# Shaping a nanobody against a DUF6894 protein

The surface this nanobody covers combines strands, loops and one side of a helix, with acidic side chains scattered among hydrophobic ones. It belongs to a DUF6894 domain-containing protein from the Rhizobium/Agrobacterium group.

Target sequence: MAIYFFHLRDGETFEEDTVGVELEDVDSARTEAIVAAREMLAEQITLGAPIGNPIFEVCEGDHVVIFKLVFRDILHS

Starting nanobody: EVQLVESGGGLVQPGGSLRLSCTASGMRTNIRSMGWYRQAPGNQRELAATISYNGYTYYADSVKGRFTISRDKNTVYLQMNSLKPEDTAVYYCHLRGFFRSAGEPHYWGQGTQVTVSS

Predicted starting complex, target first:
Amino acid sequence: MAIYFFHLRDGETFEEDTVGVELEDVDSARTEAIVAAREMLAEQITLGAPIGNPIFEVCEGDHVVIFKLVFRDILHS
Amino acid sequence: EVQLVESGGGLVQPGGSLRLSCTASGMRTNIRSMGWYRQAPGNQRELAATISYNGYTYYADSVKGRFTISRDKNTVYLQMNSLKPEDTAVYYCHLRGFFRSAGEPHYWGQGTQVTVSS
Repeated sequence: MAIYFFHLRDGETFEEDTVGVELEDVDSARTEAIVAAREMLAEQITLGAPIGNPIFEVCEGDHVVIFKLVFRDILHS
Repeated sequence: EVQLVESGGGLVQPGGSLRLSCTASGMRTNIRSMGWYRQAPGNQRELAATISYNGYTYYADSVKGRFTISRDKNTVYLQMNSLKPEDTAVYYCHLRGFFRSAGEPHYWGQGTQVTVSS
């Protein structure tokens, strides 16, 4: 179990996750990021809204990014 | 726990204006979107306006051109102009978080009454 922080970058904007989510491991954090990104993309498409180019920068603990998830990559799998 | 504190509702004459505000505190998740839903007596709750993580705004057809949504950090506003009797409803602040595993991803305010009548 560890706390994972899911920061959101979209171009020049950056939204810090100051709360975090307690998850079992890095694989669980990756799954959470994929599911959330898929749902966010689906909502924008349904509304006919632009999706931008958002990226999750996922940290374990304070400042070290352990992986990034590029939202648009989910569309190619 | 996330708390949504709403203000700005009330009674107004047709053609009038109101400004709703809602501030989120106790954040347990990132804000995916914030917005306003409304529910008139006997109707289902419907989306009036929302603002997404990337600043995109969406409006229901019934309020386009009259309502303006904006967000400053944890506070969302709804400027309502040219109000009509059909706008009479309880307006609910809504916040959507990113993650299911952080608990329920949707948060609601207590609702604020907007009444448009002569």

Every structure and outcome here is computed, and none is measured. Each step alters the parent sequence, the best design so far, and is compared with it. Numbering runs sequentially along each chain, not by an antibody scheme.

## Step 1: Positions 52, 56 and 100

Q: The starting nanobody has no reliable placement on the target. What comes of changing serine 52 to leucine, tyrosine 56 to leucine and arginine 100 to histidine?

A: Predicted binding is essentially unchanged, and the parent sequence stays. Placement remains uncertain, leaving no contacts to interpret.

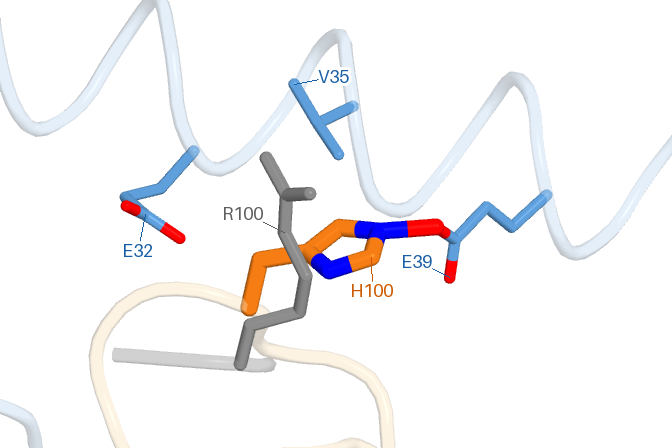
Arginine 100 (gray) to histidine (orange), with target Glu32, Val35 and Glu39 in blue. In every panel, a dashed line is a polar contact in that particular model; the description keeps to bonds found in a majority of the models.

## Step 2: Positions 52 and 101

Q: Still without defined contacts, what if we change serine 52 to glutamate and serine 101 to phenylalanine?

A: The design ranks higher and becomes the parent sequence. It now has a defined position: Phe101 rests against target Val21 and Glu32, while Glu52 grazes target Gln44. The ring plausibly supplies a hydrophobic foothold, though neither change is tested alone.

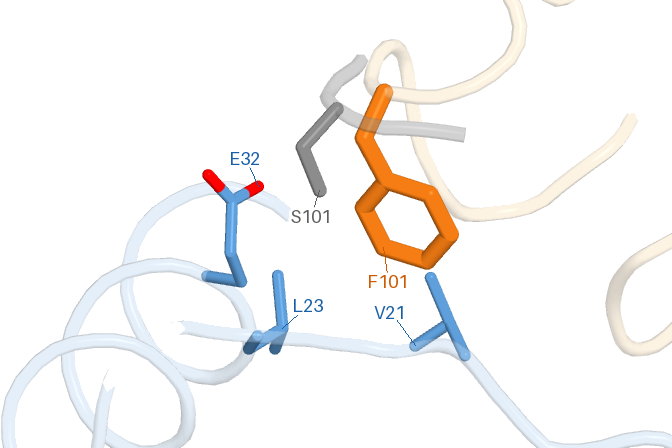
Serine 101 to phenylalanine, with target Val21, Leu23 and Glu32.

## Step 3: Positions 53, 96 and 100

Q: Binder Tyr53 contacts target Leu8 and Met40 and hydrogen-bonds to Asp10. Arg96 and Arg100 form salt bridges with target Glu39, Arg96 also with Glu43. How do tyrosine 53 to phenylalanine, arginine 96 to lysine and arginine 100 to tyrosine fare?

A: Predicted binding is reduced, and placement becomes uncertain. Removing the hydroxyl and a positive charge may cost interactions with this acidic surface.

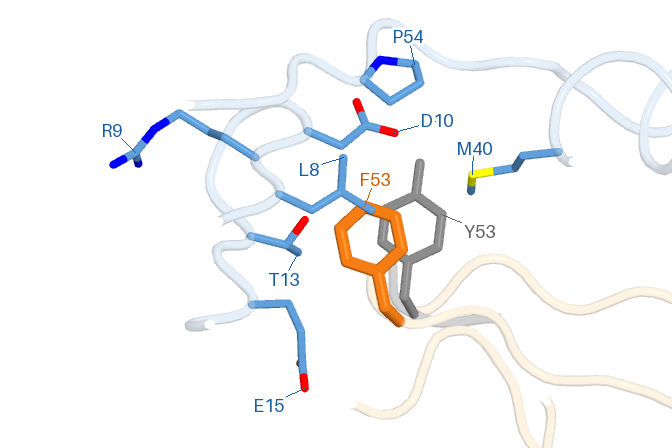
Tyrosine 53 to phenylalanine, with target Leu8, Asp10 and Met40.

## Step 4: Positions 28, 98 and 101

Q: Binder Arg28 brushes target Val19 and Gly20, Phe98 meets target Leu8 and Met40, and Phe101 covers target Val21 and Glu32. What about arginine 28 to glycine, phenylalanine 98 to leucine and phenylalanine 101 to isoleucine?

A: This scores below the parent sequence, with no dependable arrangement. Leucine and isoleucine are hydrophobic, but perhaps cannot fill the space the rings occupy.

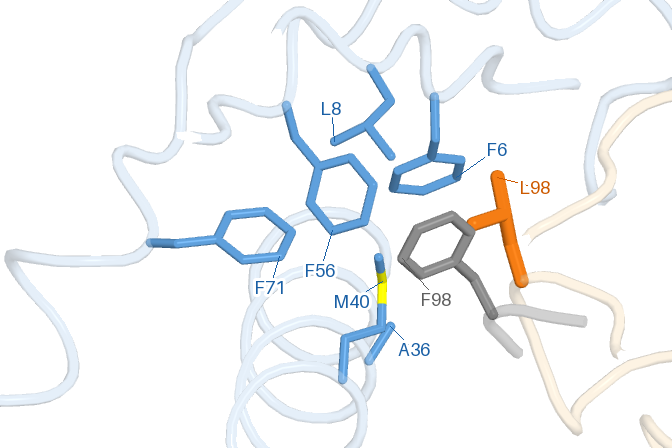
Phenylalanine 98 to leucine, with target Leu8, Met40 and Phe56.

## Step 5: Positions 28, 53 and 98

Q: Binder Arg28 skims target Val19, while Tyr53 and Phe98 share target Leu8 and Met40. What follows from arginine 28 to isoleucine, tyrosine 53 to tryptophan and phenylalanine 98 to aspartate?

A: The variant ranks lower and cannot be placed reliably. Aspartate likely suits that hydrophobic patch poorly, and tryptophan lacks tyrosine's hydroxyl for target Asp10.

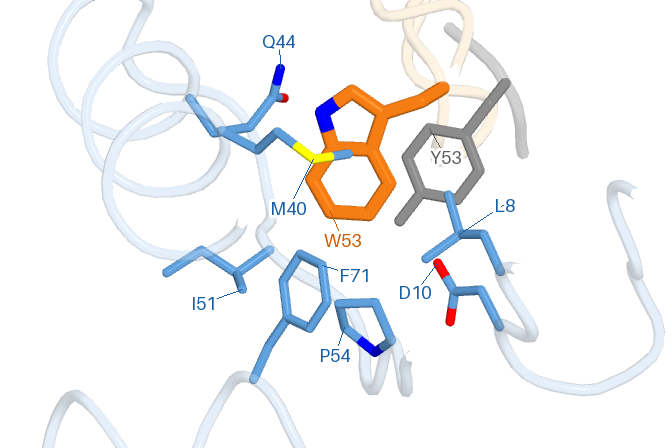
Tyrosine 53 to tryptophan, with target Leu8, Asp10 and Met40.

## Step 6: Positions 32, 100 and 102

Q: Binder Arg32 lies on target Met40 and pairs with Glu43, Arg100 pairs with target Glu39, and Ala102 has no lasting contact. What happens with arginine 32 to phenylalanine, arginine 100 to isoleucine and alanine 102 to leucine?

A: Predicted binding is improved, and all three changes carry forward. Phe32 nestles against target Leu8, Met40 and Gln44, Ile100 touches target Glu39, and Leu102 reaches target Val21. Target Leu47 gains contact with the binder's own Leu47 and a backbone hydrogen bond from binder Tyr58. Added hydrophobic contact seems to outweigh the lost salt bridges.

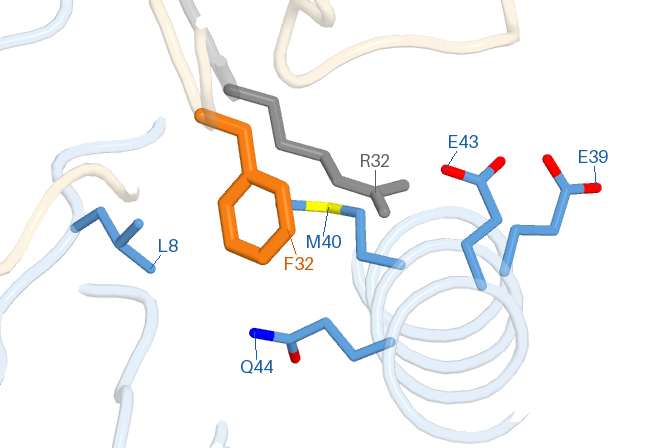
Arginine 32 to phenylalanine, with target Leu8, Met40, Glu43 and Gln44.

## Step 7: Positions 54 and 100

Q: Binder Asn54 hydrogen-bonds to target Asp10 and touches Thr13, while Ile100 meets target Glu39. What do asparagine 54 to serine and isoleucine 100 to asparagine do?

A: The design ranks lower. Asn100 gains a hydrogen bond to target Glu39, but Ser54, probably too short, loses the one to target Asp10. Binder Phe32, Tyr53 and Tyr58 also lose contacts.

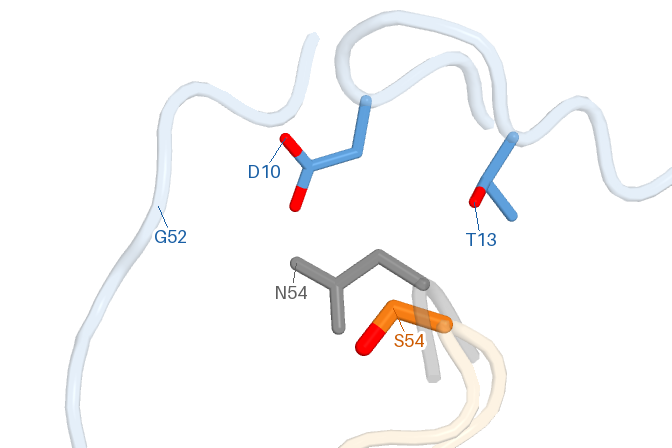
Asparagine 54 to serine, with target Asp10 and Thr13.

## Step 8: Positions 28, 32 and 96

Q: Binder Arg28 grazes target Thr18 and Val19. Phe32 and Arg96 both lean on target Met40, with Arg96 bridging to target Glu43. How about arginine 28 to valine, phenylalanine 32 to serine and arginine 96 to lysine?

A: Predicted binding is greatly reduced. Lys96 keeps the salt bridge, but Ser32 hardly reaches the target and Val28 has no stable contact. Lost hydrophobic cover is a likely cause, along with binder Glu52 approaching the similarly charged target Glu43.

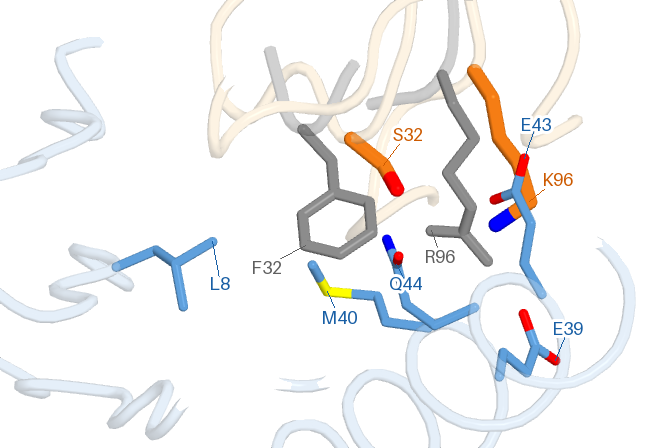
Arginine 96 to lysine and phenylalanine 32 to serine, with target Leu8, Met40 and Glu43.

## Step 9: Positions 32, 96 and 98

Q: Binder Phe32, Arg96 and Phe98 all contact target Met40. What results from phenylalanine 32 to tyrosine, arginine 96 to proline and phenylalanine 98 to serine?

A: This scores far below the parent sequence, and the nanobody shifts. Tyr32 still covers target Leu8 and Met40, but Pro96 only brushes target Glu43, and Ser98 target Ala36. Losing a salt bridge and a central ring together probably explains the drop.

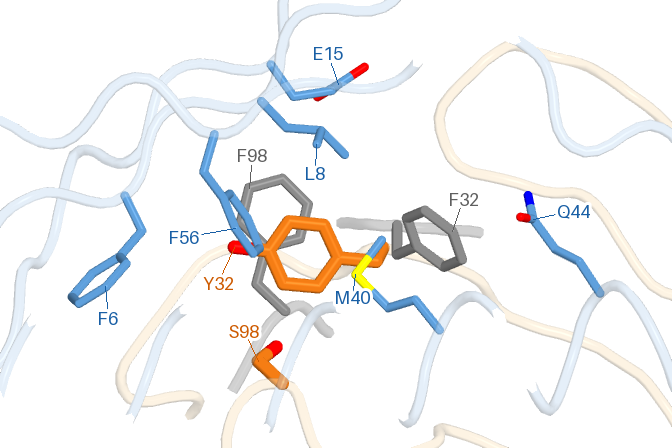
Phenylalanine 32 to tyrosine and phenylalanine 98 to serine, with target Leu8, Met40 and Phe56.

## Step 10: Positions 30, 31 and 52

Q: Binder Asn30 and Ile31 lightly touch the target around Glu15 to Asp17, and Glu52 hydrogen-bonds to target Gln44. What of asparagine 30 to histidine, isoleucine 31 to valine and glutamate 52 to valine?

A: Predicted binding is reduced. His30 gains hydrogen bonds to the target backbone, but Val31 loses contact and Val52 cannot bond to Gln44. The nanobody moves and Phe32 leaves target Leu8, suggesting a gain at the edge paid for at the centre.

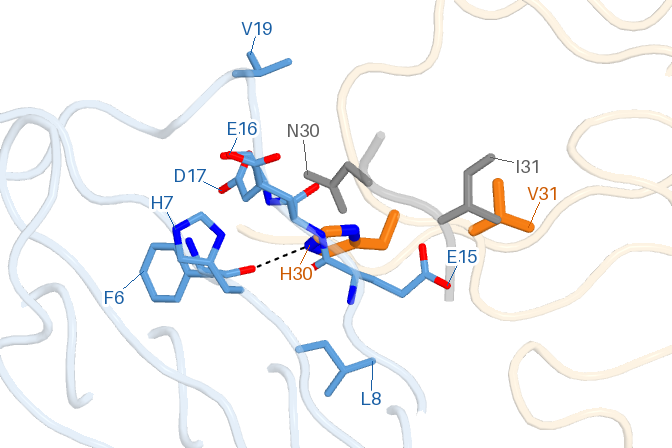
Asparagine 30 to histidine and isoleucine 31 to valine, with target Phe6, Glu15, Glu16 and Asp17.

## Step 11: Positions 53, 54 and 102

Q: Binder Tyr53 and Asn54 both hydrogen-bond to target Asp10, and Leu102 touches target Val21. How do tyrosine 53 to glycine, asparagine 54 to serine and leucine 102 to tyrosine fare?

A: The variant ranks far lower and has no trustworthy placement. Replacing both partners of Asp10 likely frees CDR2, the second binding loop, from the target.

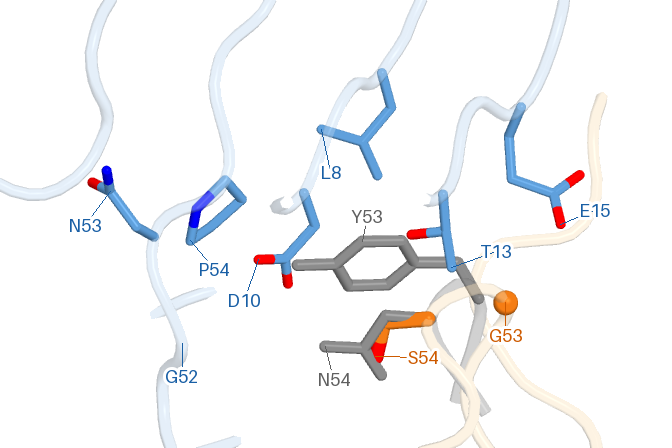
Tyrosine 53 to glycine and asparagine 54 to serine, with target Leu8, Asp10 and Thr13.

## Step 12: Positions 53, 96 and 101

Q: Binder Tyr53 engages target Asp10, Arg96 pairs with target Glu43, and Phe101 covers target Val21, Leu23 and Glu32. What happens with tyrosine 53 to glycine, arginine 96 to leucine and phenylalanine 101 to lysine?

A: Predicted binding is sharply reduced, and no clear arrangement emerges. Three separate parts of the interface change at once, so any could be responsible.

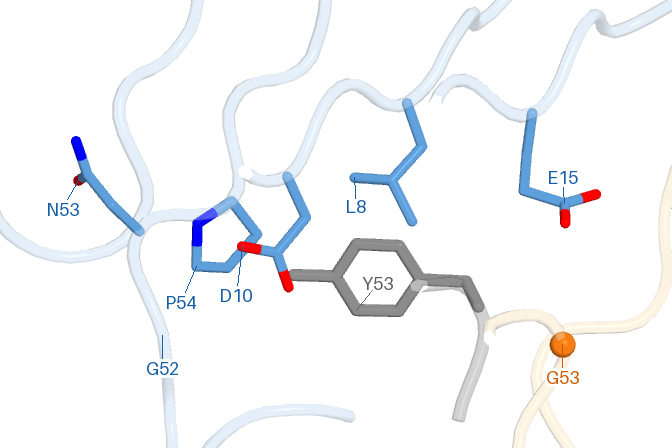
Tyrosine 53 to glycine, with target Leu8, Asp10 and Pro54.

## Step 13: Positions 28, 32 and 54

Q: Binder Arg28 skims target Thr18 and Val19, Phe32 sits on target Leu8, Met40 and Gln44, and Asn54 bonds to target Asp10. What about arginine 28 to lysine, phenylalanine 32 to tyrosine and asparagine 54 to leucine?

A: The design scores far below the parent sequence, with placement too uncertain to explain why. Leucine is a reasonable suspect, since its side chain cannot hydrogen-bond to Asp10.

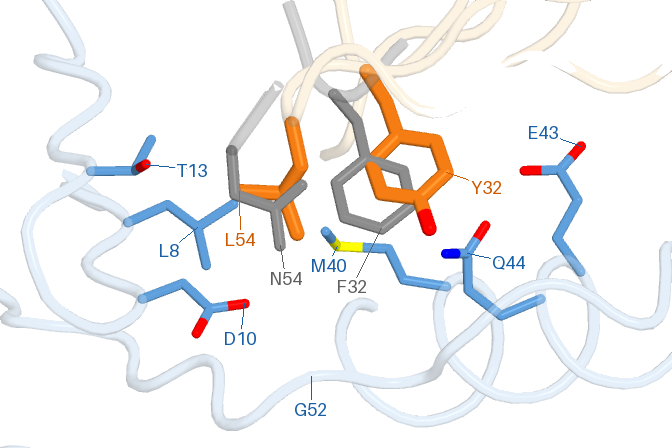
Phenylalanine 32 to tyrosine and asparagine 54 to leucine, with target Leu8, Asp10 and Met40.

## Step 14: Positions 30, 58 and 101

Q: Binder Asn30 grazes the target near Asp17, Tyr58 lines the target's Leu47 to Pro50 stretch, and Phe101 covers target Val21, Leu23 and Glu32. What follows from asparagine 30 to threonine, tyrosine 58 to arginine and phenylalanine 101 to leucine?

A: It ranks much lower. Thr30 remains peripheral, Arg58 holds only target Leu47, and Leu101 meets target Glu32 and Val35. The nanobody shifts, pulling Phe32 off its patch, so the two replaced rings may help set the orientation.

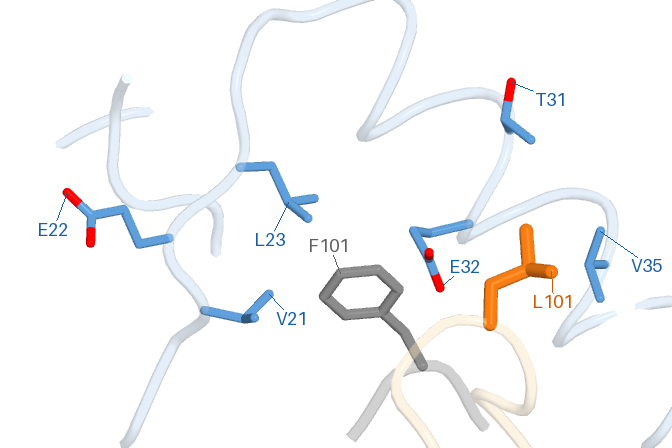
Phenylalanine 101 to leucine, with target Val21, Leu23, Glu32 and Val35.

## Step 15: Positions 58, 100 and 102

Q: Binder Tyr58 hydrogen-bonds to the backbone of target Leu47, while Ile100 and Leu102 touch target Glu39 and Val21, respectively. What do tyrosine 58 to phenylalanine, isoleucine 100 to proline and leucine 102 to histidine do?

A: Predicted binding is improved, making this the parent sequence. Phe58 lies along target Leu47 to Pro50 without the hydrogen bond, and neither Pro100 nor His102 keeps a stable contact. The contacts do not explain the gain, though proline might stiffen the CDR3 loop.

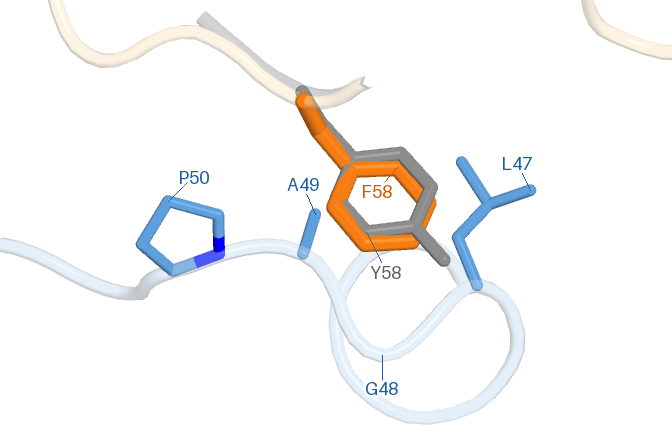
Tyrosine 58 to phenylalanine, with target Leu47, Gly48, Ala49 and Pro50.

## Step 16: Positions 53, 99 and 101

Q: Binder Tyr53 bonds to target Asp10, Phe99 touches target Val21, and Phe101 covers target Val21 and Leu23. How about tyrosine 53 to histidine, phenylalanine 99 to tyrosine and phenylalanine 101 to histidine?

A: This scores below the parent sequence. Tyr99 gains a hydrogen bond to target Glu32, but His53 loses the one to Asp10, and His101 merely brushes target Val19. The smaller, more polar histidines probably fit these sites less well.

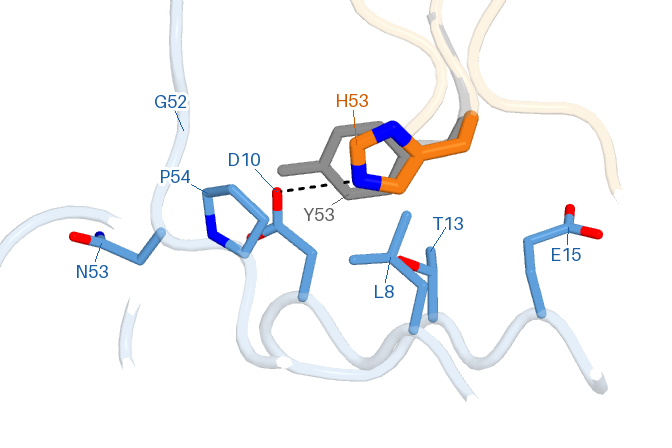
Tyrosine 53 to histidine, with target Leu8, Asp10 and Glu15.

## The resulting design

The best design comes from step 15 and carries Phe32, Glu52, Phe58, Pro100, Phe101 and His102. It ranks far higher than the start, although confidence in its predicted interface is only moderate.

Final sequence: EVQLVESGGGLVQPGGSLRLSCTASGMRTNIFSMGWYRQAPGNQRELAATIEYNGYTFYADSVKGRFTISRDKNTVYLQMNSLKPEDTAVYYCHLRGFFPFHGEPHYWGQGTQVTVSS

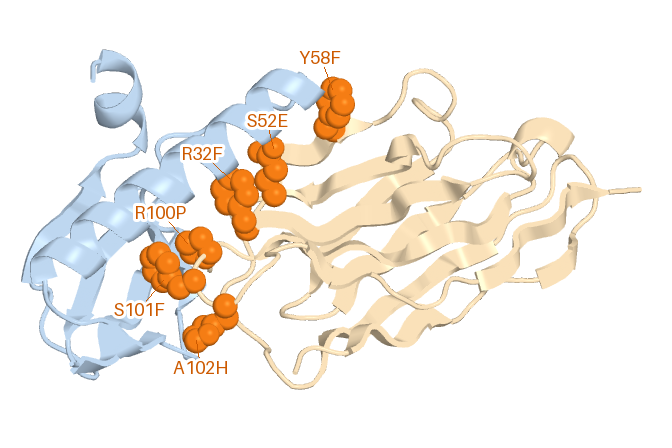
The whole complex, with the target pale blue, the binder pale orange and side chains that differ from the start as orange spheres.

## What this target wants

The predictions favor aromatic cover of the hydrophobic surface: binder Phe32 and Phe98 over target Leu8 and Met40, binder Phe99 and Phe101 around target Val21, and binder Tyr56 and Phe58 around target Pro50.

They also favor well-placed polar partners. Binder Tyr53 and Asn54 hydrogen-bond to target Asp10, and binder Glu52 to target Gln44. Binder Arg96 and framework Arg71 offset target Glu43 and Glu15, respectively. Positions 100 and 102 need no direct contact.

Because the changes come in groups, individual roles remain inferences. Still, the predictions argue against shrinking the rings at binder positions 32, 98 and 101, removing the partners of target Asp10, or trading central hydrophobic contact for hydrogen bonds at the rim.